# Designing a helical minibinder against Q9YDZ1

The target was the protein with UniProt accession Q9YDZ1: MVQGLPGEFEDYLYRVIASLYRYAERLVVVDYPSSPTRRSIDLIVSLPGSRVVLIKAIYDASLISKKEVEELSAVANSLGVSAVIIAERMGREDLLTGVVYDRYGVNMVNLETFENFVSGREEVYVTRYKDIYTVSISSEKLREKRLEKGLSLGHLAYMLKTSRKSIYEYERGVMSPSVEKAEKLVDILGEEILEPIDILTSPRKPVSKRDFDKPEEALVGEKLLELGFKVSHAKRTVVDLVAGRSGEEGVGSRIMIVVKRSREGRERMMSRIMKGVKMGSILSSSLYAVVNREEKSLIKDIDYTKTIVKDVREFINDVSRGRVEENEE

The starting design was a minibinder of 95 residues: SPEELEEAIERIGEATRIVVVALERELQGRLEEAMEKYREAVRILEEVLKELEKVLPRIDSEEEREDVENVIERLREVIELVLEFVESLEKQRGE

The predicted pose of the binder on its target:
């Protein structure tokens, strides 16, 4: 009988960390909640070119639920950053090097694929779509190379033993060829038709809901939505709410919020604040701690230069006056 | 009953937006408007609470029942918070 031990999860996470340290400008480990299968985010890395990536790292991706991945996706979308899952398998199926998989709308690759991509050693061209592998091609280059060879859509379709419609759809970017068809296309037209996949794109159609744990969180979230932020309520990471606004006028483009929970003691709240500061640092995000006026004394030993402590009224007042990111006046 | 819970969550969100409007009116010194908005929000929240409490005993699924119970608890906490805002405003007006 084989059981998943905490050490096994940490061993894989350490492998990913060790690999990424060579390429990341900054790396922050997110170790909350303590259970790896209940966390939506394990790592945040800053890559060259100011690319920030939220990473879920787990050896077997079947052990993470839709809820964890949807939160990863929503948080990344709200903050305007990328998300990726790094895993070696999905249940009984090993992930292939050089292939991008999908897990609930988030790109998933094995560690070797990720290393090869970020190092620039190898490009990624293959996606697993449903139950087939497809190859990313440039619609423009496909058309150019076909015309250079003097081939009509029908002639190329005949050579590939496919339909004219399929070739038309490839040239429109609506459909990607199977590996078999792509190999034939490359044999006929050359490798220039291949288009690398950017595995660090934003998550596809993330689910965002007004799902909150505390009433203060709900009020803060609705105000930020009114101000034009994308807002996500999080239940499986250090912070309770994230908000982002790209290209917006005003102070700051990212906000993270920790809301004191009813039965949360001082030590746990302080721990989440400290971890939230680390997340905020790499995300260039303000961190707010929202507490009741009566409970502010519970967290009086924090570094107020890194964390803005408010009750709901004070938060609403501050953001109404454009003070969302002014924690170093 | 999932449809009923989803509708309740949407109505709670609507009421939450009204509370934000009330807070803004209060901060602007428009106290009578703020009070009207707080009371409107409480009315909506109490209606949702009453509806959920009527539905709860009819739910067969233990998982679904727990989901509804959690929403009821959160809803009571929102109502309590809004009532605190009302009390604060009443003290400010000398009531």
């Amino acid at each position: 009988m084989v059981q998943g031990l905490p050490g096994e999860f940490e061993d894989y996470l350490y492998r990913v960390i060790a690999s990424l340290y060579r390429y990341a400008e900054r790396l922050v480990v997110v170790d909350y909640p303590s259970s790896p299968t209940r966390r939506s985010i394990d790592l945040i890395v800053s890559l060259p070119g100011s690319r920030v990536v939220l990473i879920k790292a787990i050896y077997d991706a079947s052990l993470i639920s839709k809820k964890e991945v949807e939160e990863l996706s929503a948080v990344a979308n709200s903050l305007g950053v990328s998300a990726v899952i790094i895993a070696e398998r999905m249940g009984r199926e090993d992930l292939l090097t050089g292939v991008v998989y999908d897990r609930y709308g988030v790109n998933m690759v094995n560690l070797e694929t990720f290393e090869n991509f970020v190092s620039g050693r190898e490009e990624v061209y293959v996606t697993r779509y449903k139950d087939i592998y497809t190859v990313s091609i440039s619609s423009e280059k496909l058309r150019e190379k076909r015309l250079e060879k003097g081939l009509s859509l029908g002639h190329l379709a005949y050579m590939l033993k496919t339909s004219r419609k399929s070739i038309y759809e490839y040239e429109r970017g609506v459909m990607s060829p199977s590996v078999e068809k792509a190999e034939k296309l490359v044999d006929i037209l050359g490798e220039e038709i291949l288009e690398p996949i950017d595995i660090l794109t934003s998550p596809r159609k993330p689910v965002s809901k007004r799902d909150f744990d505390k009433p203060e969180e709900a009020l803060v979230g609705e105000k930020l939505l009114e101000l034009g932020f994308k807002v996500s309520h999080a239940k499986r990471t250090v912070v309770d709410l994230v908000a982002g606004r790209s290209g917006e006028e005003g102070v700051g483009s990212r906000i993270m919020i920790v809301v004191k929970r009813s039965r949360e003691g001082r030590e746990r709240m302080m721990s989440r604040i400290m971890k939230g500061v680390k997340m905020g640092s790499i995300l260039s995000s303000s961190l707010y701690a929202v507490v009741n006026r009566e409970e502010k004394s519970l967290i009086k030993d924090i570094d107020y230069t890194k964390t803005i402590v408010k009750d709901v009224r004070e938060f609403i007042n501050d953001v109404s006056r454009g003070r969302v990111e002014e924690n170093e006046e | 009953s999932p449809e009923e819970l989803e509708e309740a969550i949407e109505r709670i969100g609507e009421a939450t937006r009204i509370v934000v409007v009330a807070l803004e009116r209060e901060l602007q010194g428009r106290l009578e408007e703020a009070m009207e908005k707080y009371r409107e929000a409480v009315r909506i929240l109490e209606e949702v609470l009453k509806e959920l409490e009527k539905v709860l005993p009819r739910i067969d699924s233990e998982e679904e029942r727990e989901d509804v119970e959690n929403v009821i608890e959160r809803l009571r906490e929102v109502i309590e918070l809004v009532l605190e805002f009302v009390e604060s405003l009443e003290k400010q007006r000398g009531e």

The site spanned two parts of the target's sequence. One ran from a loop containing K209, R210 and F212 into a helix, where nonpolar P215, A218 and L219 lay among charged E216, E222, K223 and E226. The other was a helical stretch carrying R313, I316 and N317. The binder faced this surface with its first and third helices. Any residue numbered above 95 belongs to the target.

Nothing here was measured: the structures were computed, and every effect on binding is a prediction drawn from a model's assessment of the interface. Each step made one or two substitutions in the baseline, meaning the best design so far, and was ranked against it.

Step 1. L to S at position 81, in the binder's third helix, ranked far worse. The leucine had rested against target P215, and with serine the model could no longer place the binder with confidence. A proline ring offers a nonpolar surface, and serine was probably too short and polar to cover it. L81 stayed.

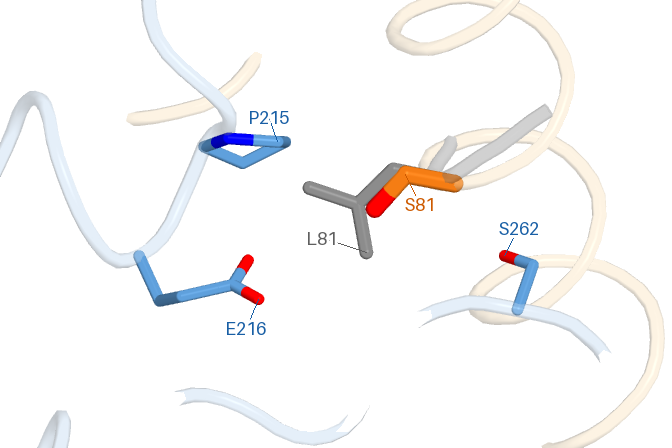
L to S at position 81 near target P215, E216 and S262, with the old binder laid onto the new pose, the old side chain in gray, the new one in orange and target residues in blue. The close-ups each come from a single predicted structure, whose polar contacts are dashed; the text counts only contacts that most of the models share.

Step 2. Changing L to Q at position 27, in the first helix, gave a much worse ranking. L27 had packed against target N317, whereas the variant had no reliable docking position. Glutamine can in principle hydrogen bond with asparagine, but the result suggested that leucine's nonpolar bulk was more useful here than a polar partner. The substitution was dropped.

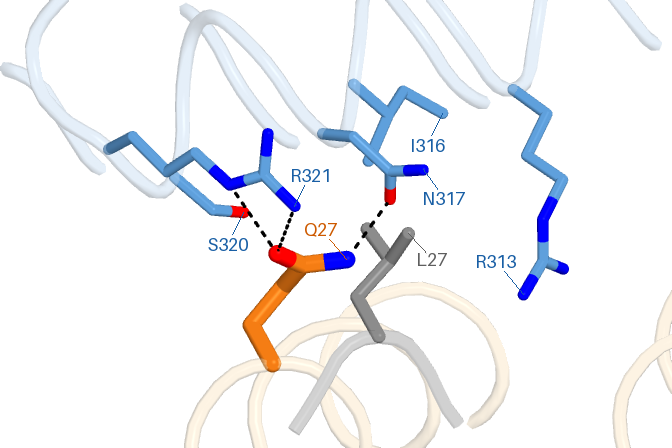
L to Q at position 27, shown with target R313, I316 and N317.

Step 3. Together, T to Q at position 16 and F to W at position 85 ranked far worse. T16, in the first helix, had nestled against target A218, L219 and E222, while F85, in the third, had touched L219 and R313. The variant's placement was too uncertain to read contacts from. Both replacements were larger and may have crowded the interface, though either could have been responsible. Neither was kept.

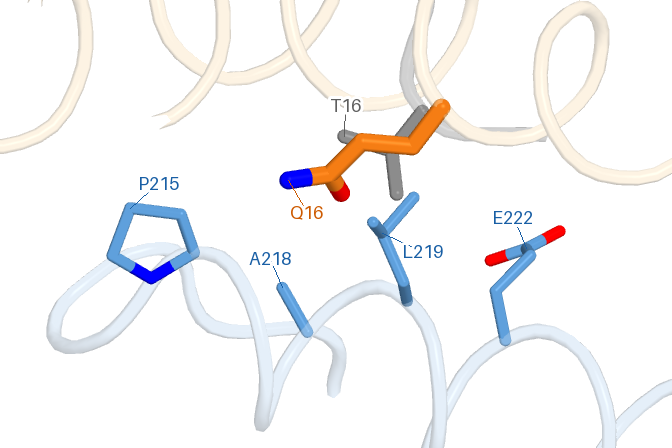
T to Q at position 16 beside target P215, A218, L219 and E222.

Step 4. E to D at position 26, in the first helix, left the ranking about level. Aspartate carries glutamate's charge on a side chain one carbon shorter, and it preserved the salt bridge to target R313, which probably explained the tolerance. Elsewhere, binder V20 gained packing with I316, while R17 lost its packing with E222 and F85 with R313. The baseline retained E26.

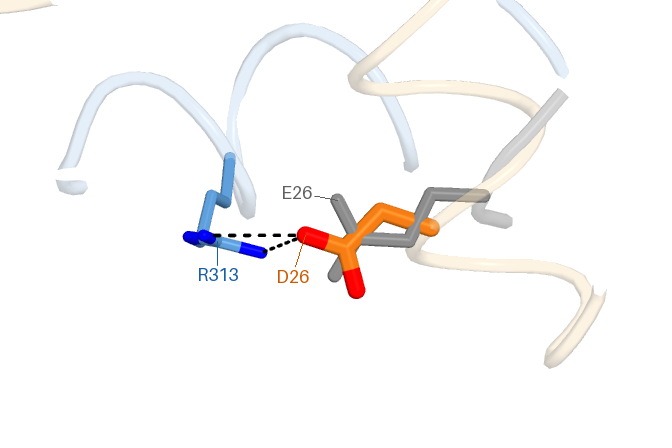
E to D at position 26 next to target R313.

Step 5. With G to H at position 13, in the first helix, the design ranked better. Glycine, lacking a side chain, had only grazed target R210 and E222. Histidine lay against R210 and formed a hydrogen bond to E222. Filling that space was the likely benefit, and replacing a flexible glycine may also have steadied the helix. H13 entered the baseline.

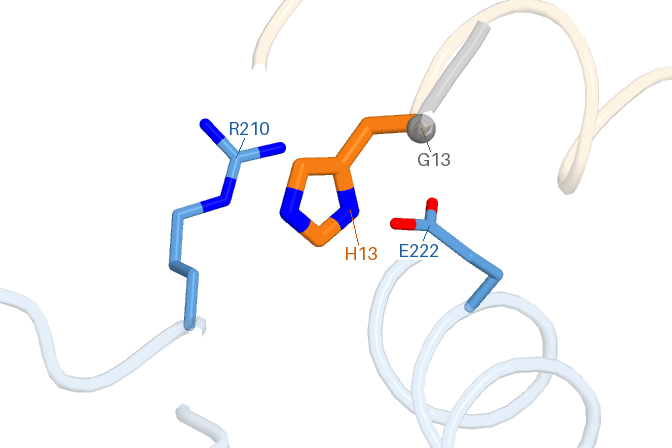
G to H at position 13, with target R210 and E222.

Step 6. R to Y at position 17, a turn further along that helix, ranked worse. Arginine had packed against target E222 and formed a salt bridge with it, although it also sat near the positive R210. Tyrosine gave up those contacts and leaned on E226. Elsewhere, binder R74 gained a salt bridge to D211, and L81 lost contact with E216. A neutral ring seemed to suit this acidic stretch less well than a flexible, positive side chain, and R17 remained.

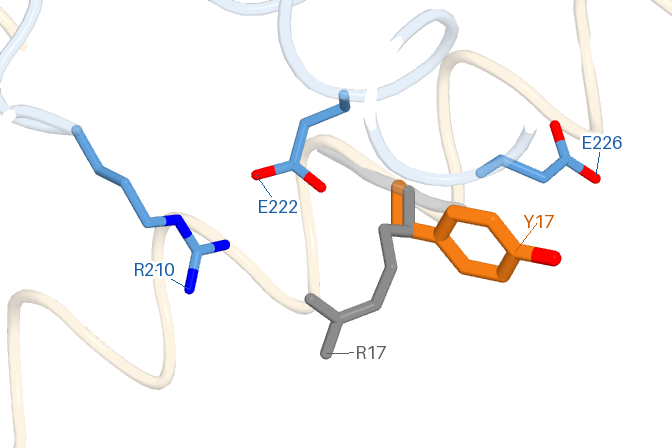
R to Y at position 17 among target R210, E222 and E226.

Step 7. Pairing V to F at position 78 with S to E at position 88, both in the third helix, produced a better ranking. Valine had touched target F212 and P215, and the larger phenylalanine covered P215 and L219, a natural nonpolar match. Serine had made no consistent contact, but glutamate formed a salt bridge with R313. The first helix's contacts changed too: V20 gained E222 and L27 gained I316, while I12 lost F212, and E222 lost its hydrogen bond from H13 and its salt bridge from R17. Either substitution could have driven the improvement, and both were carried forward.

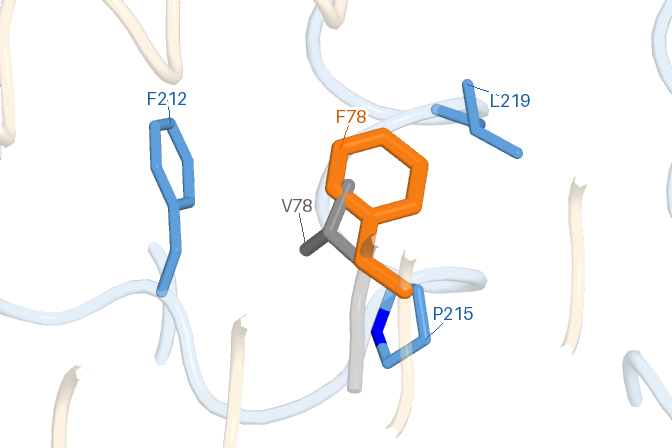
V to F at position 78, alongside target F212, P215 and L219.

Step 8. L to D at position 23, in the first helix, made the ranking far worse. Leucine had sat against target I316, and with aspartate the model found no dependable arrangement of the two proteins. Burying a charge against isoleucine means stripping away water with little in return, a cost that the nearby R313 apparently could not offset. The baseline was unchanged.

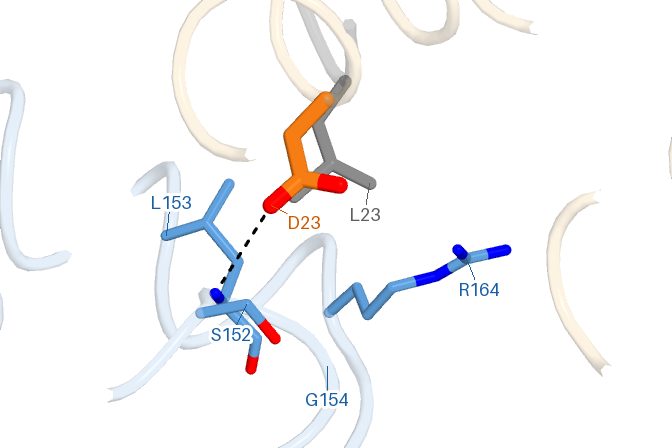
L to D at position 23, with the old binder laid onto the new pose and target S152, L153, G154 and R164 drawn.

Step 9. The combination of R to D at position 17 and E to T at position 26 ranked much worse. These first-helix residues had supplied packing against target E222 and a salt bridge to R313, respectively, and the variant could not be docked with confidence. Aspartate would have brought a negative charge toward E222, while threonine would have left R313 short of an acidic partner. Both were plausible causes that this step could not separate. The pair was discarded.

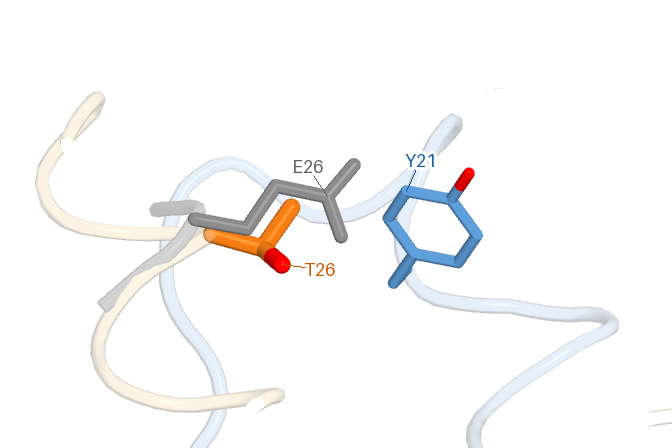
E to T at position 26, with the old binder laid onto the new pose and the target's Y21 drawn.

Step 10. L to V at position 23 and R to F at position 74 together ranked better. Valine kept leucine's contact with target I316 and also touched R313, although binder L27 lost its own contact with I316. In the third helix, R74 had packed against F212 and D213 and hydrogen bonded to the F212 backbone, but lay close to the positive K235. Phenylalanine gave up that bond and spread across F212, D213, K214, P215 and A218. Broader packing and less repulsion offered a reasonable explanation, though valine may have contributed as well. Both joined the baseline.

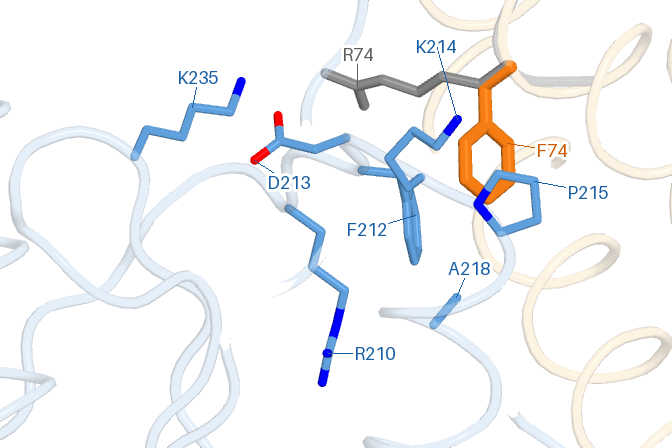
R to F at position 74, with target residues including F212, D213, K214, P215, A218 and K235.

Step 11. V to K at position 21, combined with Y to R at position 38, ranked about the same. Neither valine nor lysine at 21, in the first helix, engaged the target consistently. In the second helix, Y38 had only brushed target R313, and arginine made no lasting contact. Elsewhere, binder V20 gained packing with L219, F85 lost it with R313, and E88 came near the similarly charged E294. Both substitutions seemed too peripheral to matter much, and neither was adopted.

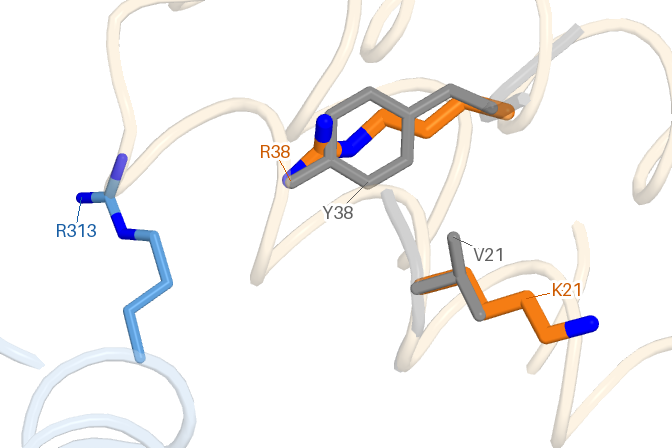
Y to R at position 38 and V to K at position 21, shown with target R313.

Step 12. A variant with T to H at position 16 and V to H at position 21 ranked worse. H16 kept threonine's contacts with target A218 and E222 but lost L219. H21 made a hydrogen bond to E226, where valine had had no regular partner, and binder F74 lost contact with D213. Taken with step 3, this hinted that position 16 preferred a small side chain, although it was never changed alone. T16 and V21 stayed.

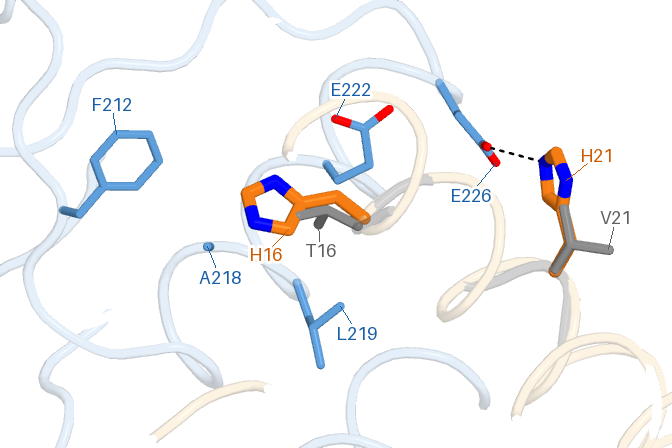
T to H at position 16 and V to H at position 21, with target F212, A218, L219, E222 and E226.

Step 13. V to L at position 23 plus L to K at position 81 made little difference to the ranking. Leucine at 23 kept valine's contact with target R313 but not with I316. K81 preserved the packing against P215 and E216, adding a salt bridge to E216 and a hydrogen bond to N292. Unlike serine in step 1, lysine has a long carbon chain that could plausibly stand in for leucine. Binder R17, E26 and L27 also gained contacts while T16 and F74 lost some, so the effects may have cancelled. The baseline held.

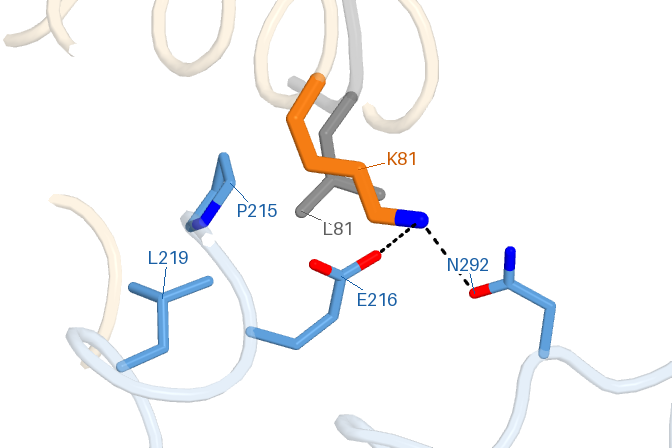
L to K at position 81 near target P215, E216, L219 and N292.

Step 14. With V to R at position 21 and D to Y at position 67, the design ranked slightly better. Where valine had lacked a steady partner, arginine reached target E226 for a salt bridge, though it also approached the positive K223. In the third helix, tyrosine traded aspartate's salt bridge with K209 for packing against that lysine and a hydrogen bond to the R210 backbone. Binder E26 added packing against R313. Each substitution involved a trade, perhaps explaining the small gain, and neither could be credited alone. Both were kept.

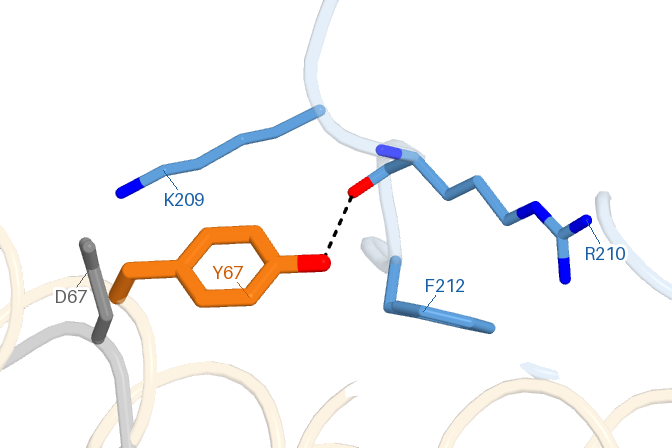
D to Y at position 67 beside target K209, R210 and F212.

The design from step 14 was the best overall, ranking far better than the start with a confidently predicted interface: SPEELEEAIERIHEATRIVVRAVERELQGRLEEAMEKYREAVRILEEVLKELEKVLPRIDSEEEREYVENVIEFLREFIELVLEFVEELEKQRGE

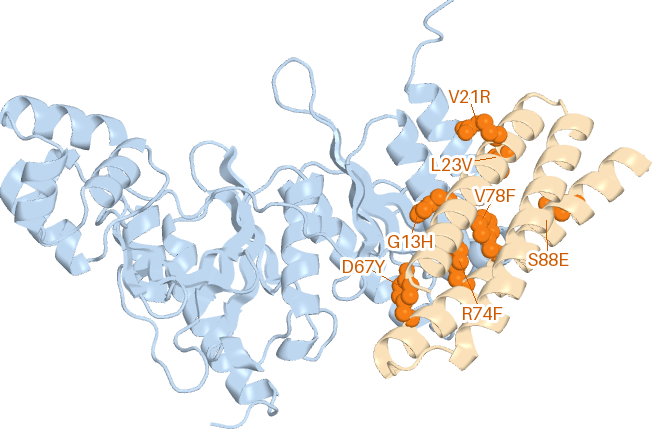
The whole final complex, with the target in pale blue, the binder in pale orange and side chains that differ from the start as orange spheres.

Across the series, the predictions favored broad nonpolar coverage of the target from F212 through P215, A218 and L219. Binder F74 and F78 supplied aromatic rings there, each arriving as half of an improved pair, while I9, I12 and V71 gathered around F212. Position 81 appeared to need enough carbon chain to cover P215, as leucine and lysine had. Histidine was preferred to glycine at 13, and the best design kept a compact threonine at 16.

Near target I316 and N317, the predictions favored aliphatic side chains: valine or leucine at binder position 23, and leucine at 27. Complementary charges surrounded this packing, with acids at 26 and 88 facing R313, E24 facing K223, and arginines at 17 and 21 facing E222 and E226. Either acid served at 26.

The clearest choices to avoid, for predicted binding, were serine at 81, glutamine at 27 and aspartate at 23, each of which put a polar group in place of a packed leucine. Tyrosine at 17 carried a smaller cost. Larger residues at 16, an acid at 17 and loss of the acid at 26 also looked unfavorable, though that evidence came only from paired substitutions.